# An antibody Fv against ribosomal protein L7ae

A phenylalanine on a β-strand, flanked by helices, marks the site where this antibody Fv meets 50S ribosomal protein L7ae from a Bacillota bacterium. All structures and binding outcomes here are computed predictions, not assay measurements.

Target: MNKLITILGFAQKAGKIASGETATEQVINRKKACLVLVALDASAGTSAKFMELCLKNNIPVFNAGLKLELGNAIGRSPRSCIAFLDNGFARAAIEALKATTEV

Starting Fv: VH: QVQLVQSGAEVKKPGSSVKVSCKASGGSFSNFAISWVRQAPGQGLEWMGGIIRLLGTINYAQKFQGRVTITADESTSTAYMELSSLRSEDTAVYYCARAVLISPEGSTILDVWGQGTLVTVSS VL: AIRMTQSPSSVSASVGDRVTITCRASQGVGNYLAWYQQKPGRAPKLLISTVSNRMSGVPSRFSGGGSGRGFTLTISSLQLEDFATYYCQQSLNGLSTFGQGTKVEIK

Computed backbone of the complex, before any changes:
């Protein structure tokens, strides 16, 4: 989790994050998103919506992080979803997520 | 709409190799990923392997390890599957399918399928 | 490799029947379970991803369920266009396996 939070912070600073439902939906539909994270505590409706949007648009999508963790990592209020706009940051996030699951 | 177009049917002799191409058209991929699945006559689906560019991985089913090689040319949105040391039991329809990555460990679903390529292996 | 076993291997049913197909994994696969429909001479079509997520354009009579090692595909009221072979697929850790298939035939 600490590695993911760090990657989120760097990507936000570089202008490579879209966050919140409206902005995330926009970048998915415009095929700008490289990876989408949907918070583990997102509502079932929100989670289903973004999973379907990502699958339809061939965008990698994972359930990861809590809304509070995702928001804090990018200096914002709790976020149910975020998108990486850059493959380099997306790959770094994937590696951070693999390290988290191996405890 | 994205379509996957595969190379044409082939007739091969035992011991030879076949290379099937799979070109994505009608769109672009932000994260190129393709799986290969075969189906022998009257039989079920059998996953052979896949390539996921975002992860930098190529995974093969153990049954095909050492005989199958999967490659991709992202600039032309084309994947290739080469199967060597062909046997009569390799006679099948070979499908490519676009993969959507749904986990950091490489879990995928196959949302768009090619038309299939019949490979017949006979002496 | 994770083995996926479908049951039944075939089912003979009439239009309007409820059909349930079961898929069992040799170990837990999380929610990385999908269902595909295949008609003769055609490529498979993705119906349901991640256990229960119905794909766009798939009729609501199709539903998926289950967890861990045991999963179901249910067709609540069979239609003529639903006569096909159905496959489950697990994709845990990037190594996929399909079930052997379930053929749904007209009675």
């Amino acid at each position: 989790m600490n590695k993911l939070i760090t990657i989120l912070g760097f990507a936000q600073k570089a202008g490579k994050i879209a966050s919140g439902e409206t902005a995330t939906e926009q970048v998915i539909n415009r095929k700008k998103a490289c990876l989408v994270l949907v918070a583990l505590d997102a509502s079932a409706g929100t989670s289903a919506k973004f999973m379907e949007l990502c699958l339809k648009n061939n965008i990698p999508v994972f359930n990861a992080g809590l809304k509070l963790e995702l928001g804090n990592a990018i200096g914002r209020s709790p976020r149910s979803c975020i998108a990486f706009l850059d493959n380099g940051f997306a790959r770094a996030a994937i590696e951070a997520l693999k390290a988290t699951t191996e405890v | 709409q994205v379509q996957l177009v595969q190379s044409g049917a082939e007739v091969k002799k035992p011991g030879s190799s076949v290379k099937v191409s799979c070109k994505a058209s009608g769109g672009s991929f932000s994260n190129f990923a393709i799986s290969w699945v075969r189906q022998a006559p009257g039989q079920g689906l059998e996953w052979m392997g896949g390539i996921i560019r975002l992860l930098g991985t190529i995974n093969y089913a153990q049954k095909f390890q050492g005989r199958v090689t999967i490659t991709a040319d992202e600039s032309t949105s084309t994947a290739y599957m080469e199967l060597s040391s062909l046997r009569s039991e390799d006679t099948a329809v070979y499908y490519c399918a676009r993969a959507v990555l749904i986990s950091p460990e490489g879990s995928t679903i196959l949302d768009v399928w090619g038309q299939g390529t019949l490979v017949t292996v006979s002496s | 490799a994770i083995r996926m076993t479908q049951s039944p291997s075939s089912v003979s049913a009439s239009v309007g029947d409820r059909v349930t197909i079961t898929c069992r994994a040799s170990q837990g696969v999380g929610n990385y379970l999908a269902w595909y429909q295949q008609k003769p001479g055609r490529a498979p079509k993705l119906l349901i991803s991640t256990v229960s997520n119905r794909m766009s354009g798939v009729p609501s009579r199709f539903s998926g369920g289950g967890s861990g090692r045991g999963f179901t595909l249910t067709i609540s009221s069979l239609q003529l266009e639903d006569f096909a072979t159905y496959y489950c697929q697990q994709s845990l850790n990037g190594l996929s396996t399909f079930g052997q298939g379930t053929k749904v035939e007209i009675k």

Numbering runs sequentially along each chain and follows no antibody scheme. Binder residues are marked heavy or light, and unmarked residues are the target's.

Initially, heavy Leu101 in CDR-H3 pairs its backbone with Val61 and, together with heavy Pro104, covers Phe62. Heavy Leu54 in CDR-H2 spans Pro60 and Ile94, while heavy Val100, heavy Ile109 and light Met55 surround target Leu55. Each mutant is built on and compared with the incumbent, the best design so far. Its substitutions carry forward only if it becomes the incumbent.

## The heavy loops around Pro60 and Phe62

In simulations, the mutant with heavy p.Leu55Arg, p.Ala99Tyr and p.Pro104Ser binds far less favorably than the starting Fv. It has no reliable pose. Heavy Leu55 originally touches Ile94, and heavy Pro104 lies against Phe62, Ile94, Leu97 and Lys98, so polar replacements may suit this largely hydrophobic patch poorly.

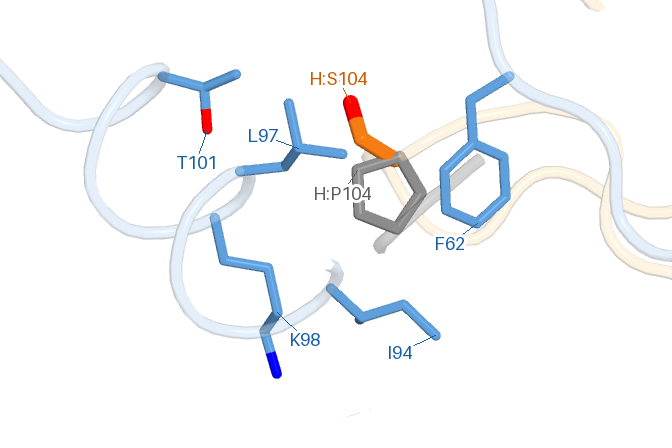
Heavy p.Pro104Ser is overlaid on the earlier pose near Phe62, Ile94 and Leu97, with the old side chain gray, the new one orange and target residues blue. Throughout, dashed lines are the polar contacts of just the one model drawn; the description keeps to bonds found in a majority of the models.

One would expect heavy p.Asn31Ser, p.Leu54Tyr and p.Ser103Asn together to weaken binding greatly. Heavy Tyr54 keeps Pro60 and Ile94 but trades a hydrogen bond with Arg91 for one to the Cys34 backbone. Heavy Ser31, in CDR-H1, loses Pro60, perhaps for lack of reach.

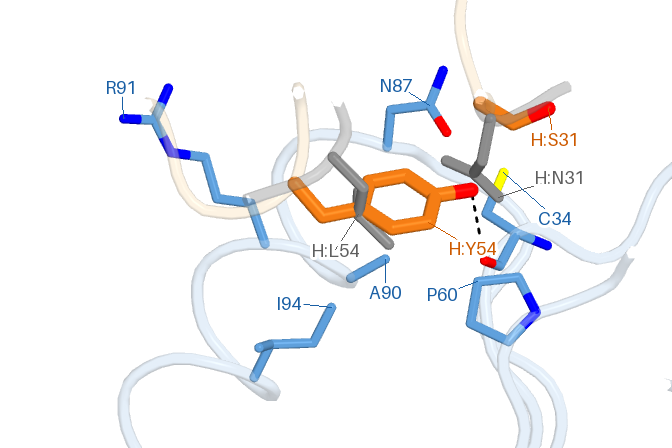
Heavy p.Leu54Tyr and p.Asn31Ser are shown with Cys34, Pro60, Arg91 and Ile94.

Heavy p.Ser103Tyr with p.Glu105His makes predicted binding far worse. The original serine only grazes Phe62, and the glutamate hydrogen-bonds to Thr101. The mutant cannot be placed with confidence, leaving the cause open.

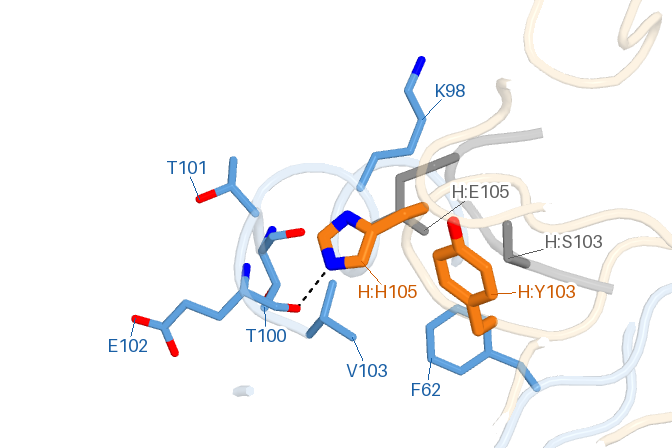
Heavy p.Glu105His and p.Ser103Tyr appear with Phe62, Lys98 and Thr101.

With heavy p.Leu54Val and p.Ser103Asp, binding is expected to decrease. The shorter valine keeps Ile94 but loses Pro60 and Arg91, while the aspartate remains marginal to Phe62. Heavy Leu101 also loses its backbone bond to Val61, suggesting a less well seated CDR-H3.

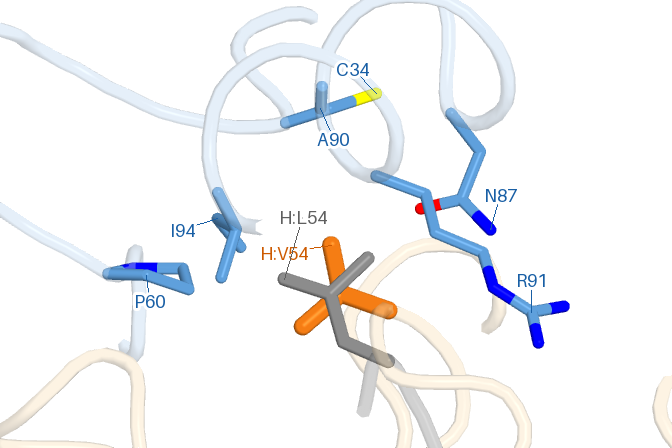
Heavy p.Leu54Val is shown with Pro60, Arg91 and Ile94.

All told, the mutant with heavy p.Leu101Lys, p.Ser103Ile and p.Ile109Met is predicted to bind far more weakly. No dependable pose emerges. A charge where leucine covers Pro60 and Phe62 could be costly, though the substitutions cannot be separated.

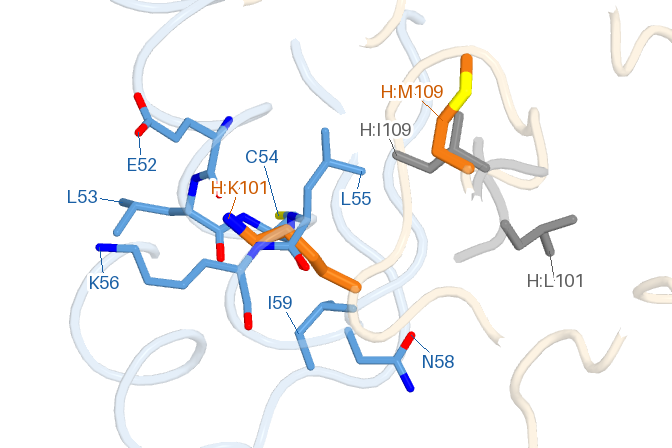
Heavy p.Leu101Lys and p.Ile109Met are overlaid on the earlier pose near target Leu55 and Asn58.

## The flanks at Asn87 and Ala48, and the strand between

Heavy p.Ser30Trp and p.Arg98Trp with light p.Asn53Tyr are predicted to give stronger binding, and this mutant becomes the incumbent. Where serine only brushes Asn87, heavy Trp30 spreads over Cys34, Asn87, Ala90 and Arg91. Heavy Trp98 keeps the arginine's contact with Asn58. In CDR-L2, light Tyr53 turns a marginal contact into packing against Ala48, Met51 and Glu52, with a hydrogen bond to the Ala48 backbone. The aromatic rings plausibly bury more surface, but none can be credited alone.

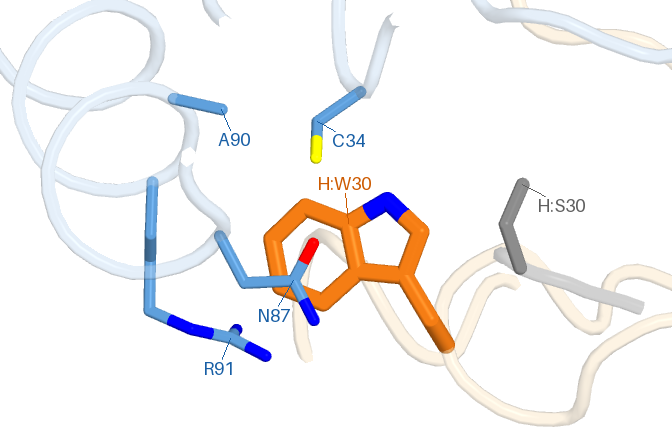
Heavy p.Ser30Trp is shown with Cys34, Asn87, Ala90 and Arg91, the old binder overlaid on the new pose.

In simulations, the heavy p.Ser103Met and p.Pro104Val mutant binds far less favorably than the new incumbent. Valine keeps proline's contacts and adds Thr101, while methionine hardly engages Phe62. However, the Val61 backbone bond disappears and heavy Ile109 leaves target Leu55. Proline's rigidity may help hold the loop in shape.

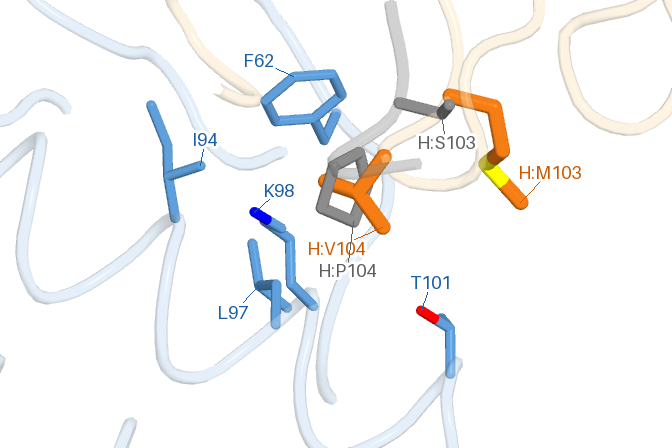
Heavy p.Pro104Val and p.Ser103Met appear with Phe62, Leu97, Lys98 and Thr101.

One would expect the mutant combining heavy p.Leu101Gly with light p.Ser49Thr and p.Tyr53Trp to bind much more weakly. Glycine has no side chain to cover Phe62, and its flexibility probably loosens the loop. The pose shifts: light Trp53 meets Gly45, Ala48 and Lys49, and heavy Trp30 leaves Cys34 and Asn87.

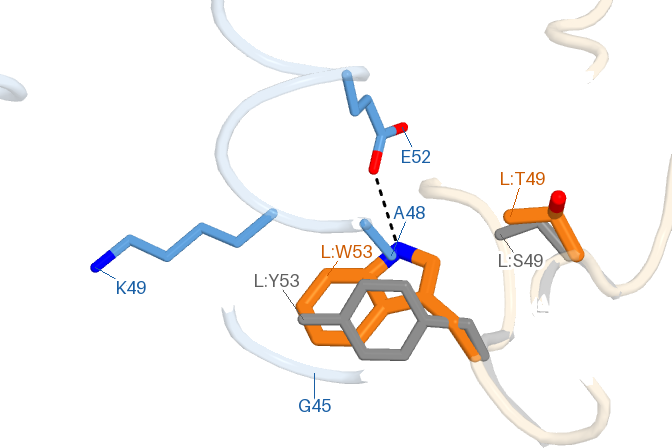
Light p.Tyr53Trp and p.Ser49Thr are shown with Gly45, Ala48, Lys49 and Glu52, the old binder overlaid on the new pose.

Heavy p.Leu54Gln with p.Ile102Phe makes modelled binding far worse. The phenylalanine rests on target Leu55 and Val61, which isoleucine only skims. Glutamine keeps Pro60 but loses Ile94 and the Arg91 bond, suggesting that an amide is a poor match for this nonpolar spot.

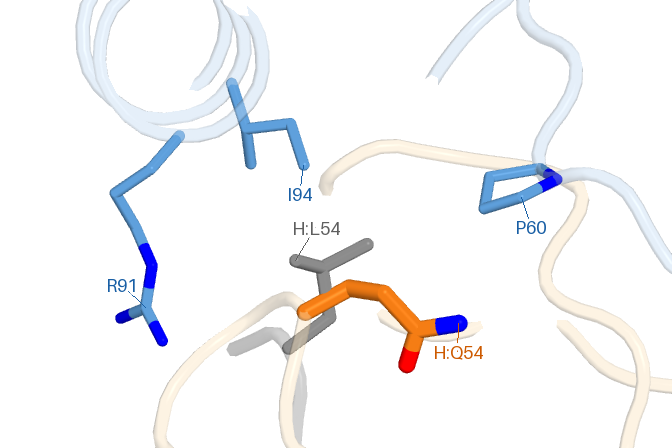
Heavy p.Leu54Gln appears with Pro60, Arg91 and Ile94.

With heavy p.Leu54Ile and light p.Ser49Arg, binding is expected to fall. The framework arginine gains a firmer contact with target Leu55. Isoleucine keeps Pro60 and the Arg91 bond but loses Ile94, and heavy Leu101 no longer bonds to Val61. Side-chain shape, beyond hydrophobicity alone, seems to matter at heavy position 54.

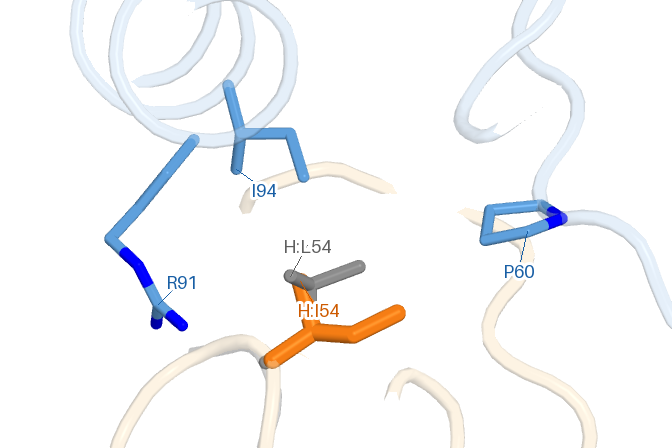
Heavy p.Leu54Ile is shown with Pro60, Arg91 and Ile94.

## The helix carrying target Leu55

All told, the mutant with heavy p.Asp111Tyr and light p.Met55Ile is predicted to bind more strongly, and it becomes the incumbent. Aspartate scarcely reaches target Leu55, whereas tyrosine lies against both that leucine and Lys56. Light Ile55 makes less contact with the leucine than methionine does, and neighboring light Ser56 gains a hydrogen bond to Lys56. The ring may cover this helix better, although either substitution could be responsible.

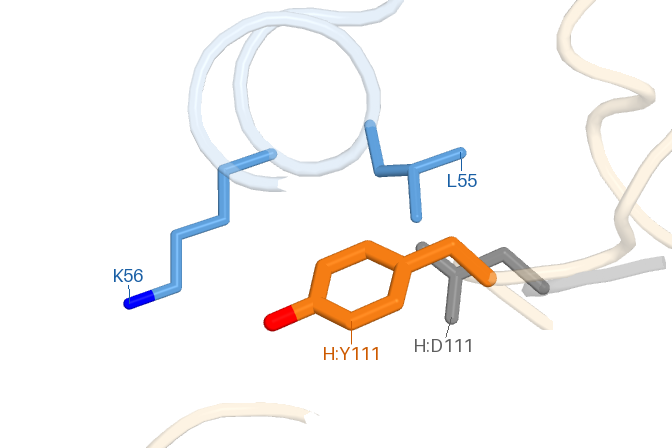
Heavy p.Asp111Tyr appears with target Leu55 and Lys56.

Heavy p.Val100Trp, p.Ser103Ile and p.Ile109Met are expected to give far weaker binding than this incumbent. The pose is uncertain. Heavy Val100 and heavy Ile109 already sit against target Leu55, so there may be no room for tryptophan.

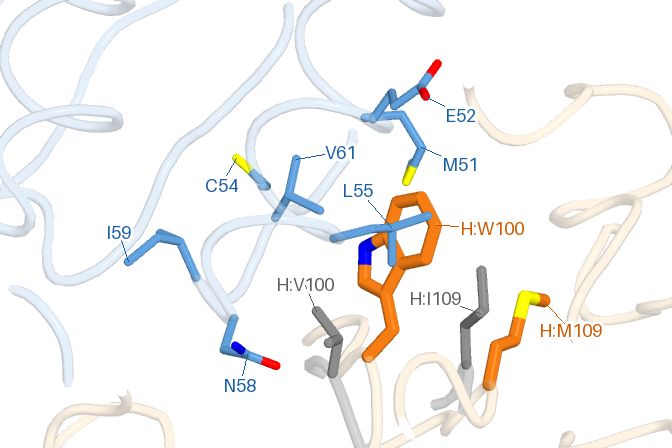
Heavy p.Val100Trp and p.Ile109Met are overlaid on the earlier pose near target Met51, Leu55 and Asn58.

## The rim and the central strand

In simulations, the heavy p.Ser28Thr and p.Trp30Ser mutant binds about as favorably as the incumbent, which stays. Threonine picks up Lys31, while serine gives up the packing against Cys34 and Asn87. Either the tryptophan contributes little or the new contact offsets its loss.

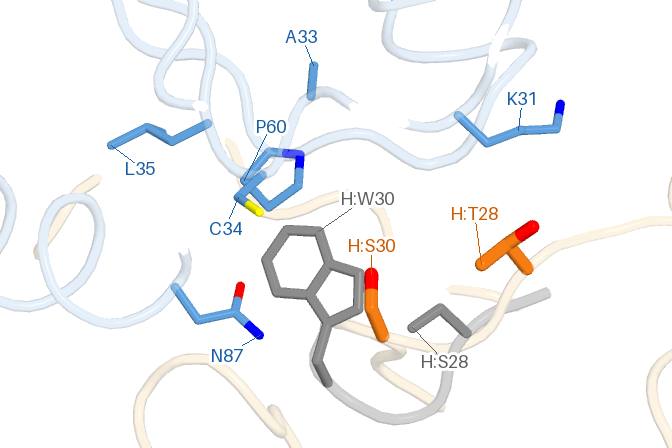
Heavy p.Trp30Ser and p.Ser28Thr appear with Lys31, Cys34 and Asn87.

One would expect heavy p.Asn31His with light p.Ser56Pro to weaken binding. Histidine keeps Asn58 and Pro60 and adds a bond to the Cys34 backbone. Proline touches Glu52 and Lys56 but loses serine's hydrogen bonds to them, and heavy Tyr111 leaves Lys56. These losses may outweigh the gain.

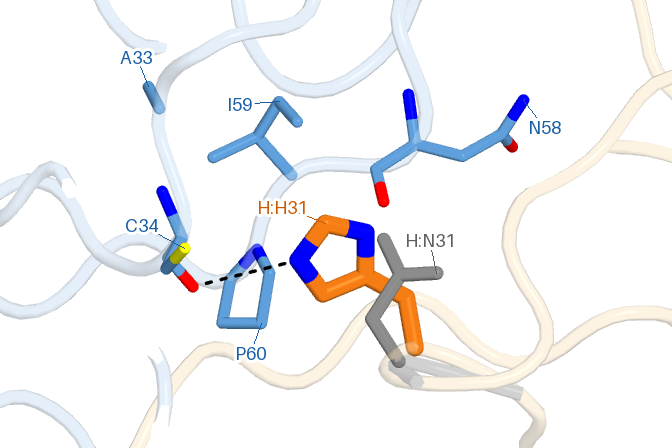
Heavy p.Asn31His is shown with Cys34, Asn58 and Pro60.

Heavy p.Trp30Ser with p.Glu105Arg leaves predicted binding about the same. Arginine keeps glutamate's contact with Thr101 and adds hydrogen bonds to it and to the Lys98 backbone. The tryptophan's packing again goes without evident net cost, suggesting that it is dispensable.

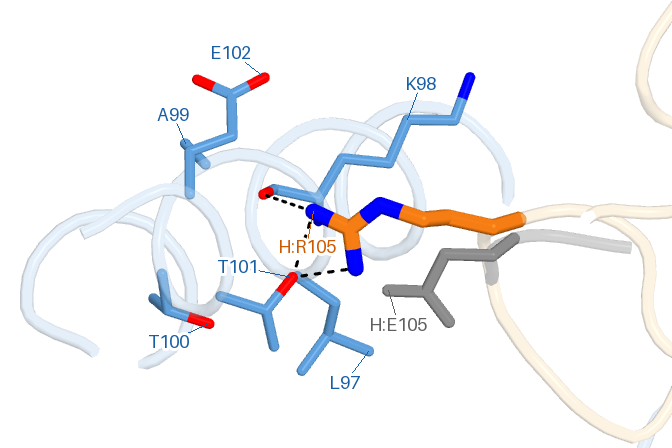
Heavy p.Glu105Arg appears with Lys98 and Thr101.

With heavy p.Leu101Phe and light p.Ser56Arg, binding is expected to drop sharply. Phenylalanine keeps leucine's contacts, including the Val61 bond, and adds Ile94. Arginine touches Glu52 but loses the hydrogen bonds to Glu52 and Lys56, and light Tyr53 leaves Ala48. The light-chain losses may contribute, but the contacts do not fully explain so large a drop.

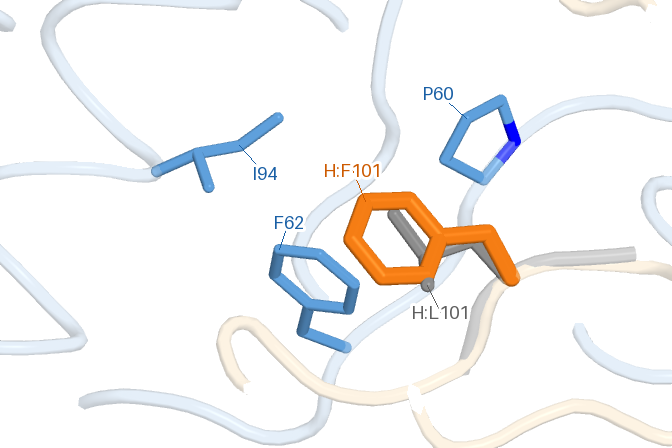
Heavy p.Leu101Phe is shown with Pro60, Phe62 and Ile94.

All told, the mutant with heavy p.Trp30Leu and light p.Tyr53Trp is predicted to bind much as the incumbent does. Leucine keeps Asn87 but not Cys34, and light Trp53 meets Ser47 and Met51 in place of Ala48. Both spots appear to accept other bulky side chains.

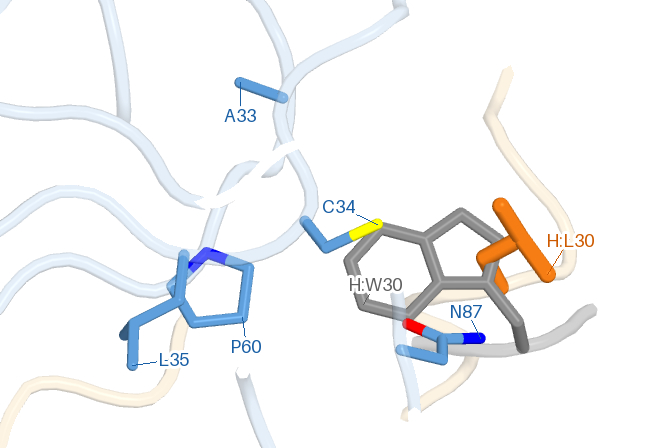
Heavy p.Trp30Leu appears with Cys34 and Asn87.

Heavy p.Ile109Phe with light p.Ser56Asn is expected to give binding on par with the incumbent. Phenylalanine takes over the hydrophobic contact with target Leu55. Asparagine loses serine's side-chain bonds but keeps the bond from its own backbone to Glu52, which may be the one that matters.

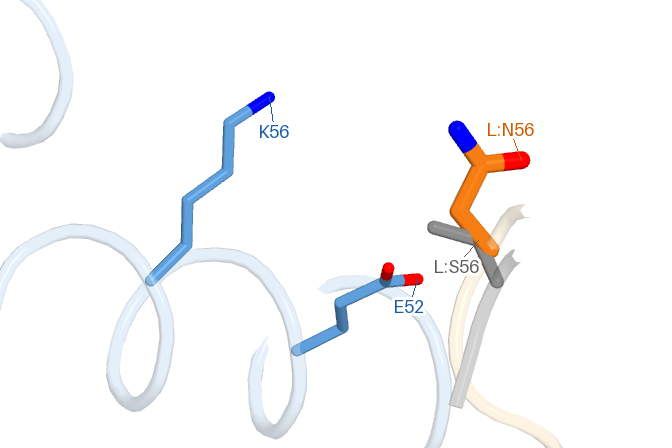
Light p.Ser56Asn is shown with Glu52 and Lys56.

## The whole interface

The best design carries heavy p.Ser30Trp, p.Arg98Trp and p.Asp111Tyr with light p.Asn53Tyr and p.Met55Ile. Its interface is confidently modelled, and it is predicted to bind far better than the starting Fv.

Final Fv: VH: QVQLVQSGAEVKKPGSSVKVSCKASGGSFWNFAISWVRQAPGQGLEWMGGIIRLLGTINYAQKFQGRVTITADESTSTAYMELSSLRSEDTAVYYCAWAVLISPEGSTILYVWGQGTLVTVSS VL: AIRMTQSPSSVSASVGDRVTITCRASQGVGNYLAWYQQKPGRAPKLLISTVSYRISGVPSRFSGGGSGRGFTLTISSLQLEDFATYYCQQSLNGLSTFGQGTKVEIK

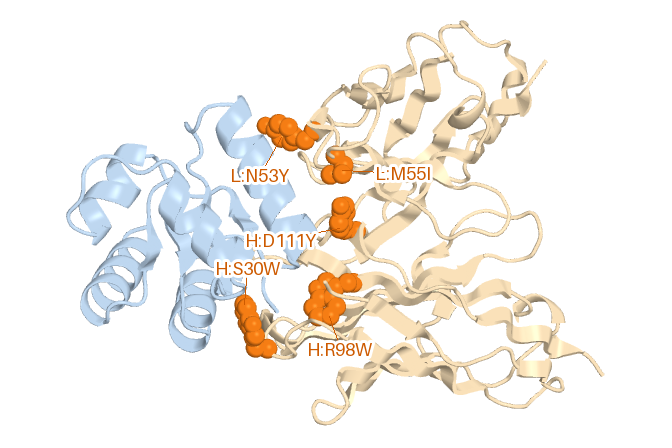
The final complex shows the target in pale blue and the binder in pale orange, with side chains that differ from the start as orange spheres.

Because every mutant combines substitutions, preferences at single positions are inferences. At the center, the predictions favor closely fitted nonpolar side chains: heavy Leu54 across Pro60 and Ile94, heavy Leu101 on Phe62 with its backbone paired to Val61, and heavy Pro104 against Phe62 and Leu97.

Around target Leu55, they favor compact heavy Val100, a hydrophobic residue at heavy 109, and heavy Tyr111 together with light Ile55. Aromatics at heavy 98 and light 53 appear to suit Asn58 and the Ala48 end of the helix, respectively. Light 56 fares best as a small polar residue whose backbone bonds to Glu52, while heavy 30 and 105 look more tolerant.

The predictions disfavor polar or charged replacements in the hydrophobic center, larger residues at heavy 103, and changes that break the Val61 pairing, even when new contacts form elsewhere.